A binder for this site on the CENP-V/GFA domain-containing protein has to cover a surface rich in acidic side chains, with a few arginines and nonpolar residues among them. Much of it lies in loops, including a glutamate-rich C-terminal tail. Charged groups are costly to take out of water unless they find partners, and loops can be costly to hold still.

The target sequence: MRGSCLCEAVEYEVSRLDSPIQHCSCRTCRKAHAAAFNTAAEVLRENFRWTKGEDCLKSYESSPGKLRYFCGTCGTQLVAQREESEVVILRVATLDDDPKQEPVHQIWSSHSVPWLKYGPEITAYPEWAPEAE

The starting binder, a nanobody (VHH): QVQLVESGGALVQPGGSLRLSCAASGFTVSYAINRWYRQAPGKEREWVAGIIPYSGDTSYEDSVEGRFTISRDDARNTVYLQMNSLKPEDTAVYYCAAIIPLRGGGFKRYWGQGTQVTVSS

In silico complex, binder last:
Amino acid sequence: MRGSCLCEAVEYEVSRLDSPIQHCSCRTCRKAHAAAFNTAAEVLRENFRWTKGEDCLKSYESSPGKLRYFCGTCGTQLVAQREESEVVILRVATLDDDPKQEPVHQIWSSHSVPWLKYGPEITAYPEWAPEAE
Amino acid sequence: QVQLVESGGALVQPGGSLRLSCAASGFTVSYAINRWYRQAPGKEREWVAGIIPYSGDTSYEDSVEGRFTISRDDARNTVYLQMNSLKPEDTAVYYCAAIIPLRGGGFKRYWGQGTQVTVSS
Repeated sequence: MRGSCLCEAVEYEVSRLDSPIQHCSCRTCRKAHAAAFNTAAEVLRENFRWTKGEDCLKSYESSPGKLRYFCGTCGTQLVAQREESEVVILRVATLDDDPKQEPVHQIWSSHSVPWLKYGPEITAYPEWAPEAE
Repeated sequence: QVQLVESGGALVQPGGSLRLSCAASGFTVSYAINRWYRQAPGKEREWVAGIIPYSGDTSYEDSVEGRFTISRDDARNTVYLQMNSLKPEDTAVYYCAAIIPLRGGGFKRYWGQGTQVTVSS
């Protein structure tokens, strides 16, 4: 699967998504994406590569050790990474190819905006999805 | 404490079948990225099959697709690899891996100890 920023200066390739697609309604995601929620999936680092314009990327450290990468020309948010994580967090809406998957749940629904009426029936977690103990 | 224990490795003849098990503890398999890898003597560890969290969508390395099936039993907290039509080239130590979500975001990889599969006449 291939994806790109709005101006096509940055391109990437993903072999597969390594998690289902989910929405995140936390405040950081809403501010970072200027949207009611972020739509994302995890991709193992070995399944992700930049194919064009990696030099055009800029980043913002939104919390200690978490970087949000965006195109320095058009501002499109593309991935987020934590320093020690085995995955990148892909902004799925930047894919140019259909991942052939639907969102399965929403996280941080407790921080959702009150003016959004979202139709799909998916599992909503008040905070993070269930984690390894 | 996260722990992965593989079992089911054996000596089999070409064309035979085996089912490997990966019993997990310290996390819930349905919330992790679960994968099988193998390492033949003198070679690097290579990915074989994967199953993603929640939906359980599966994927396979080209040489095993159609012969191997990864599956997950949420009630037993166990991941399986059903291996059919085994070939001598499938001889390796098979490892399960789990890439587990951390509180606050991010993922960490854990490995089992491995189980030996030998395909020979």

Nothing here has been measured: the structures are predictions, and every judgment about binding is drawn from them. Each step compares a mutation with the parent, the best design up to that point. Residues are numbered sequentially along each chain, with no antibody numbering scheme.

## Step 1: I52Y

I52, in the binder's CDR2, rests against the target loop formed by D18, S19 and P20. Replacing it with tyrosine is computed to be unfavorable, and I52 stays. The variant cannot be placed reliably on the target, so its contacts are unknown. The ring may be too large for the space beside this loop.

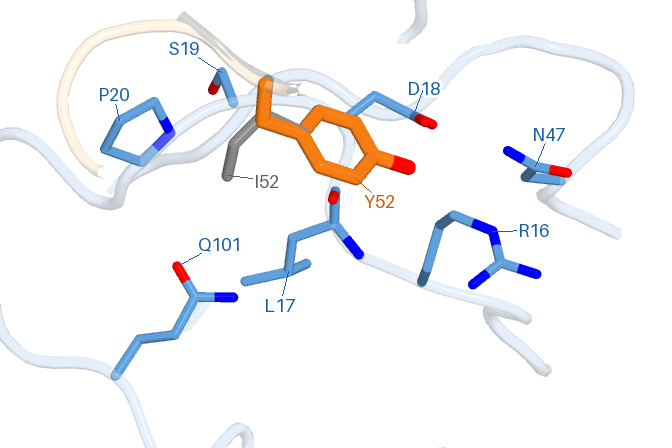
I52Y laid onto the parent's pose near target residues D18, S19 and P20, with the old side chain in gray, the new one in orange and the target's residues in blue. Dashes in these pictures mark polar contacts in a single prediction; the description keeps to bonds found in a majority of the models.

## Step 2: R109P

In CDR3, R109 forms salt bridges with the target's E46 and E86 and also lies against E86. Proline here is computed to be unfavorable, leaving the parent unchanged. No dependable model of the complex emerges. Proline cannot pair with these carboxylates, and it may also distort the base of the loop.

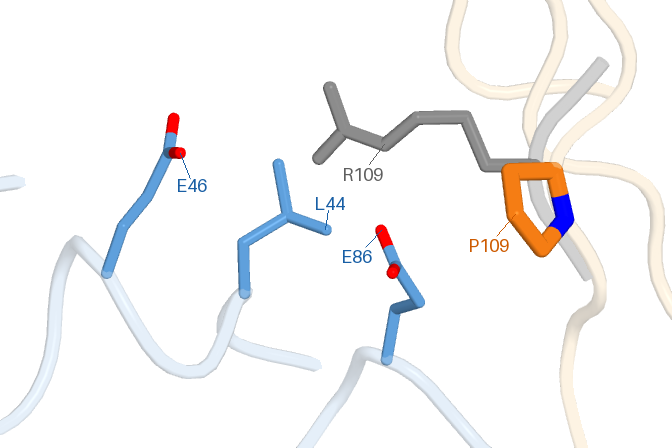
R109P beside target residues L44, E46 and E86.

## Step 3: R35P

R35 of CDR1 touches the target's L44 and makes a salt bridge with E46. The mutation to proline is computed to be unfavorable and is dropped. With the binding arrangement uncertain, the cause could be the lost charge pair, a disturbed backbone, or both.

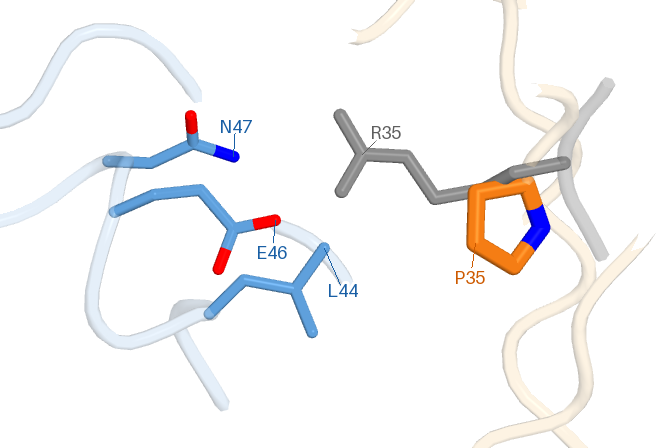
R35P with the target's L44, E46 and N47.

## Step 4: I33R

This mutation puts arginine in place of CDR1's I33, which contacts D18 and L44 on the target. The result is computed to be unfavorable, so isoleucine remains. Arginine could in principle pair with D18, but the prediction offers no trustworthy pose to support that. A compact nonpolar side chain probably fits better next to L44.

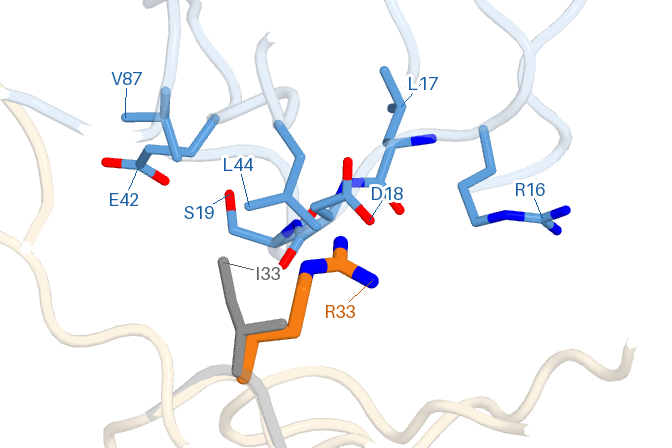
I33R overlaid on the parent's pose, among target residues including D18, E42, L44 and V87.

## Step 5: R109Y

Tyrosine now replaces R109, the CDR3 partner of the target's E46 and E86. This is computed to be unfavorable, and the starting design remains the parent. The variant's position on the target is unresolved. Since tyrosine lacks proline's backbone restrictions, the lost positive charge is a plausible cause common to both replacements.

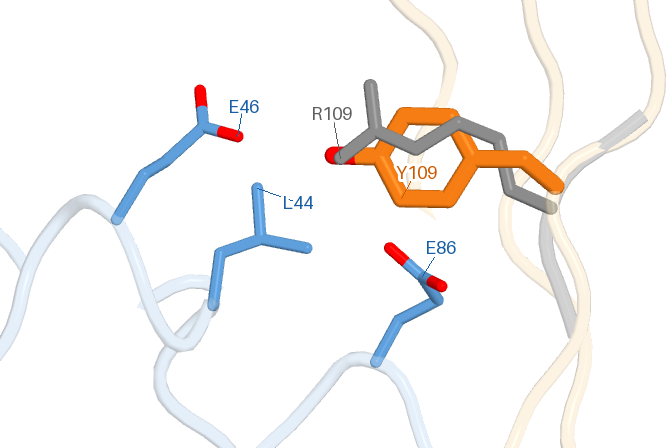
R109Y laid onto the parent's pose next to target residues L44, E46 and E86.

## Step 6: F107H

The ring of F107 in CDR3 sits against the target's E42 and V87, while its backbone hydrogen-bonds to S85 and to the backbone of E86. Histidine is computed to be favorable, and this variant becomes the parent.

H107 keeps the packing and the S85 bond and adds a hydrogen bond to E42, although the E86 backbone bond is absent from this model. Elsewhere, the binder's Y54 gains a hydrogen bond to the backbone of target P130. A polar ring likely suits the neighboring carboxylate better than a phenyl ring does.

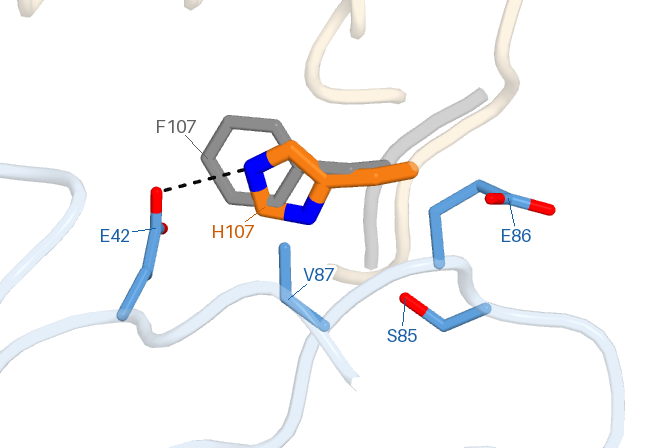
F107H with target residues E42, S85, E86 and V87.

## Step 7: R35W

In the new parent, CDR1's R35 still meets the target's L44 and E46, and it also lies near the like charge of target R16. Tryptophan is computed to be strongly unfavorable, and R35 is retained. No reliable pose is available to inspect. Any relief from repulsion is probably outweighed by losing the E46 salt bridge and having to accommodate a bulky ring.

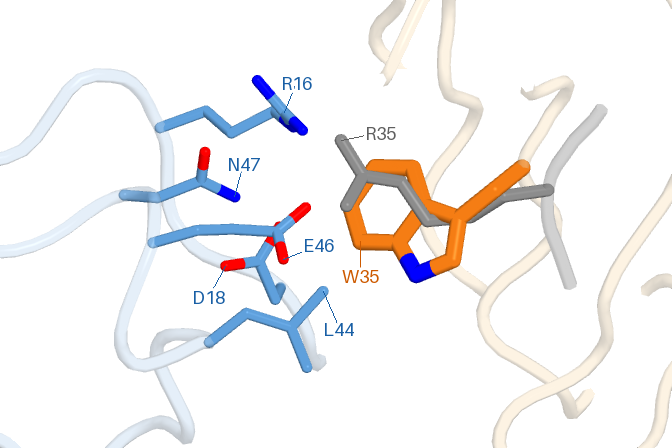
R35W among the target's R16, D18, L44, E46 and N47.

## Step 8: L102Q

L102 in CDR3 only grazes E131 and E133 of the target's tail. The change to glutamine is computed to be favorable and is carried forward. Q102 makes only marginal contact with E131, so the contacts do not explain the gain. An amide may simply be better suited than leucine to these acidic surroundings.

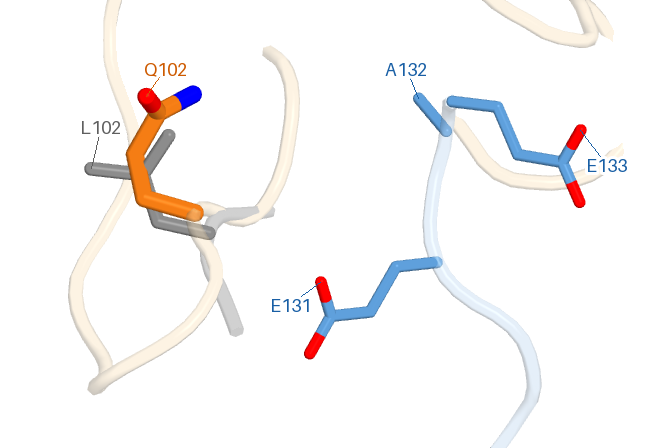
L102Q beside target residues E131, A132 and E133.

## Step 9: G105E

G105, also in CDR3, lies at the edge of contact with the target's R82. Glutamate at this position is computed to be favorable and joins the parent. E105 still only brushes R82, with no salt bridge, while the binder's Y31 gains contact with target A132. Longer-range attraction to R82 or a shift in loop shape could contribute, but the local contacts leave the cause open.

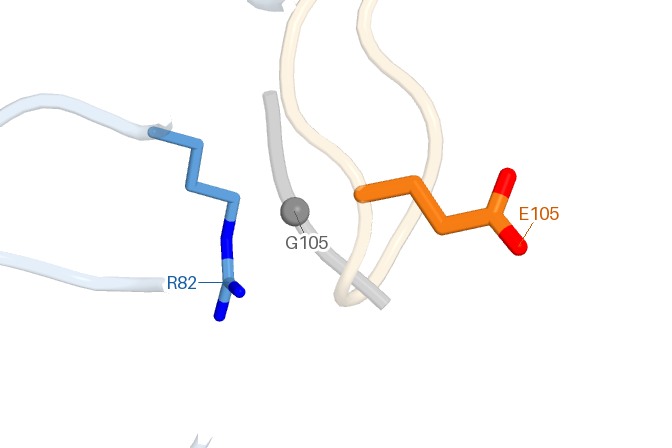
G105E near the target's R82, with the previous binder laid onto the new pose.

## Step 10: I100L

CDR3's I100 makes slight contact with target A132 in this parent. Exchanging it for leucine is computed to be about neutral, so I100 stays. L100 settles more fully against A132, but that added packing appears to bring little net benefit.

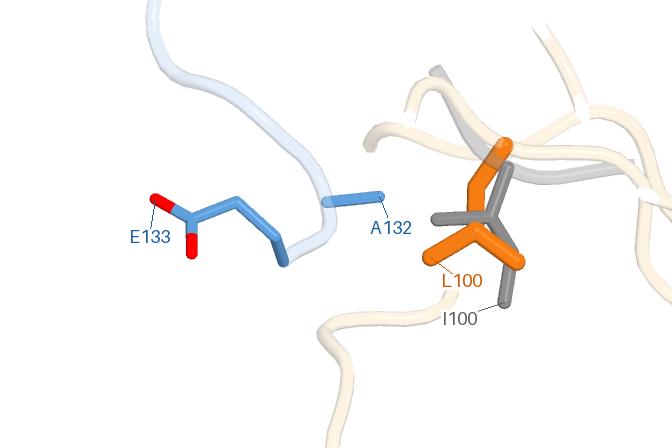
I100L with the target's A132 and E133.

## Step 11: P101R

P101 in CDR3 has no consistent contact with the target. Arginine in its place is computed to be favorable, and the mutation is kept.

R101 lies against the target's W128 and forms a salt bridge with E131. Its neighbors also engage the tail: I100 now touches E133, and Q102 hydrogen-bonds to it. The long, positive side chain likely suits this aromatic and acidic patch, and removing proline may let the loop adjust.

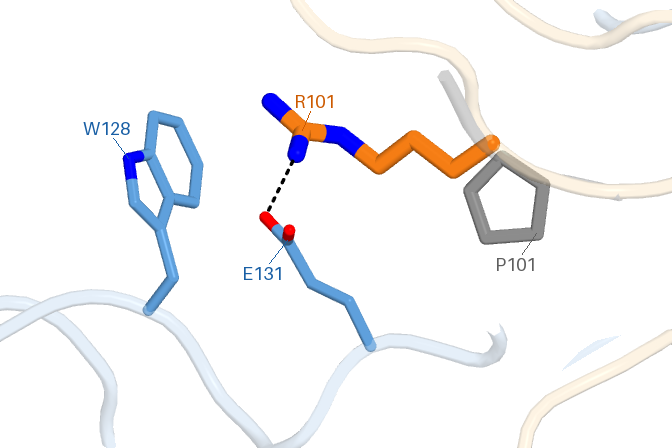
P101R next to target residues W128 and E131.

## Step 12: Y31T

Y31 of CDR1 stretches along P130, E131 and A132 in the target's tail. Shortening it to threonine is computed to be unfavorable, and the parent keeps tyrosine.

T31 reaches only E131. The binder also loses the backbone hydrogen bond from T28 to target A132, along with the packing of Y54 against A129 and of I100 against E133. These wider losses suggest that the ring holds the tail where other binder residues can meet it.

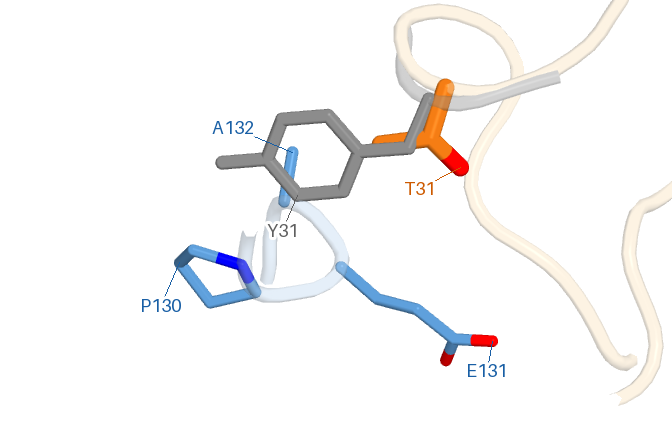
Y31T alongside the target's P130, E131 and A132.

## Step 13: G104E

G104 in CDR3 hydrogen-bonds through its backbone to target R82. Glutamate is computed to make little difference and is not adopted. E104 preserves that bond without adding a salt bridge, and the binder's R103 gains packing against target E131. The position probably tolerates the mutation because its contact depends on the main chain.

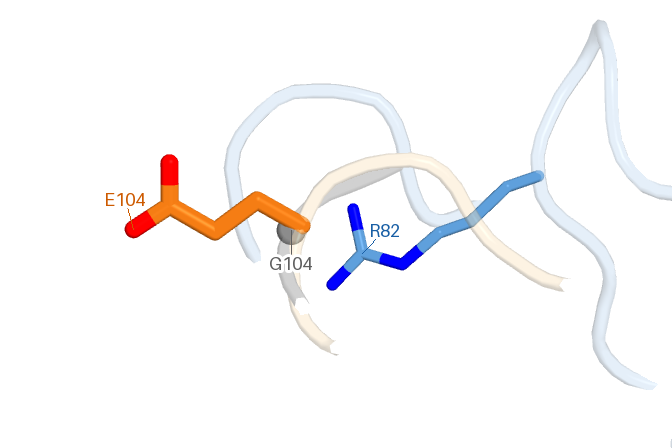
G104E beside target residue R82.

## Step 14: R109Y

Tyrosine is tried at position 109 in a parent that now carries P101R + L102Q + G105E + F107H. CDR3's R109 still bridges to the target's E46 and E86. The mutation is computed to be unfavorable, so arginine stays.

This time the model can be interpreted: Y109 contacts L44 and E86 and hydrogen-bonds to E46. Those interactions apparently fall short of the salt bridges, which supports a preference for positive charge here.

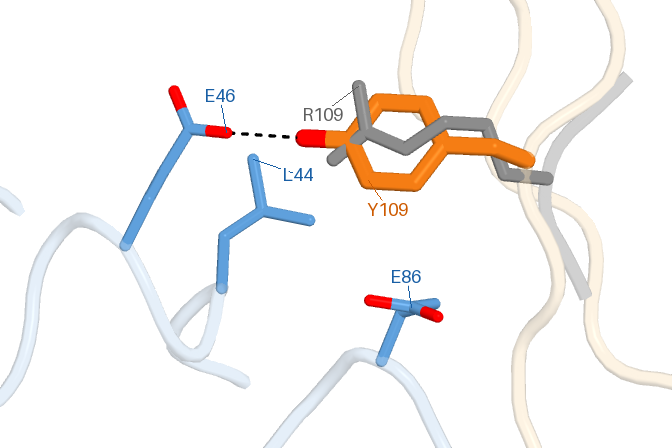
R109Y with target residues L44, E46 and E86.

## Step 15: P53A

P53 in CDR2 sits against the target's S19. Alanine is computed to be unfavorable and is set aside. A53 loses that contact and only skims P20. Proline may supply both a close-fitting surface and the stiffness that positions its binder neighbors, I52 and Y54.

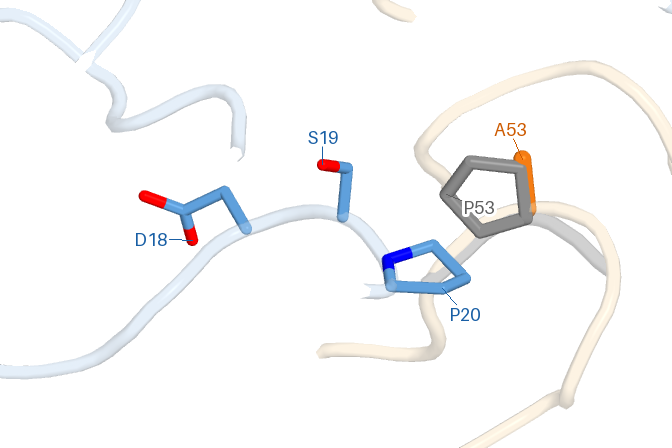
P53A near the target's D18, S19 and P20.

## Step 16: H107S

CDR3's H107 hydrogen-bonds to target E42, rests against E42 and V87, and makes backbone bonds to S85 and E86. With serine, the effect is computed to be roughly neutral, and histidine is retained.

S107 keeps the backbone bonds and the V87 contact but no longer meets E42, and the salt bridge from binder R101 to target E131 disappears. The E42 hydrogen bond therefore seems dispensable. The earlier gain from histidine may owe more to removing phenylalanine from a polar spot.

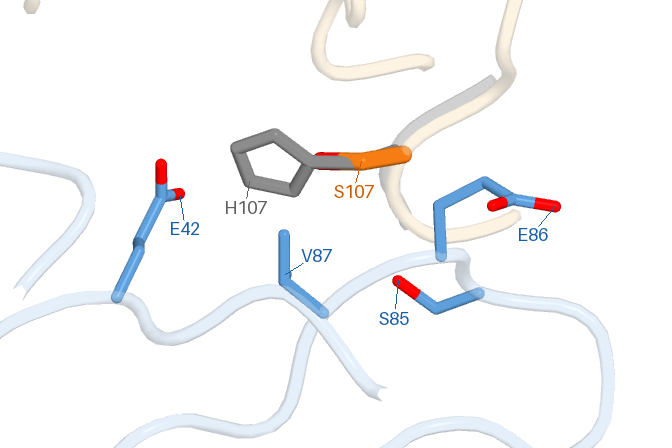
H107S among target residues E42, S85, E86 and V87.

## Step 17: R101K

R101 in CDR3 contacts the target's W128 and pairs with E131. Lysine is computed to be about equivalent, leaving R101 in place. K101 makes only glancing contact with either residue, so the close arginine contacts do not by themselves explain the advantage over proline. Positive charge near the tail or a freer backbone could account for both variants.

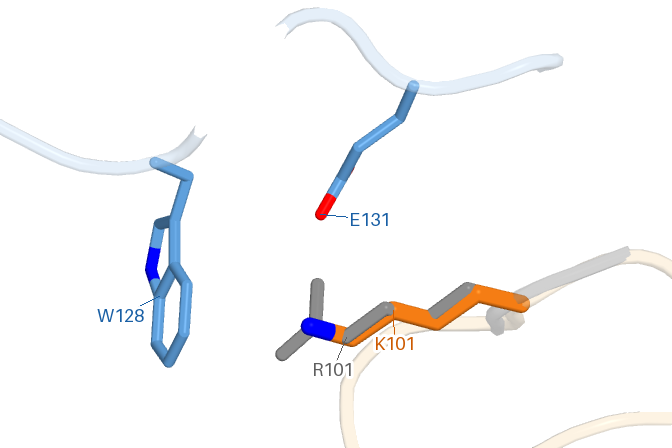
R101K with the target's W128 and E131.

## The resulting design

The best design carries P101R + L102Q + G105E + F107H, all in CDR3. Together these mutations are computed to be strongly favorable relative to the start, and the interface is predicted with confidence.

Its sequence: QVQLVESGGALVQPGGSLRLSCAASGFTVSYAINRWYRQAPGKEREWVAGIIPYSGDTSYEDSVEGRFTISRDDARNTVYLQMNSLKPEDTAVYYCAAIIRQRGEGHKRYWGQGTQVTVSS

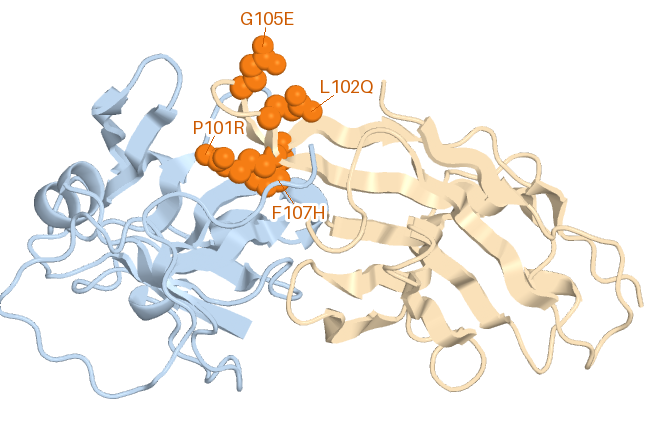
The whole final complex, with the target in pale blue, the binder in pale orange and the side chains that differ from the start as orange spheres.

## What this target wants

The predictions favor arginine at binder positions 35 and 109, facing the target's E46 and, for R109, E86 as well. Around these charge pairs they favor closely fitted packing: I33 against target D18, I52 and P53 along the loop from D18 to P20, and the ring of Y31 along the tail. The binder's Y37, W47, Y54 and I99 also make modelled contacts, but no mutation tests their importance.

Through the middle of CDR3, the predictions favor polar side chains and allow more choice. Arginine or lysine serves at 101, glutamine at 102, glutamate at 105, and histidine or serine at 107. The backbone hydrogen bonds from 104 and 107 to the target's R82 and S85 persist across the side chains tried and are sensible to preserve.

The predictions argue against replacing R35 or R109 with proline or an aromatic residue, putting a large ring at 52, and trimming Y31 or P53. They also give no support to choosing charge from the target's overall acidity, since arginine is disfavored at 33 while glutamate is favored at 105. Each side chain is best matched to its immediate neighbors.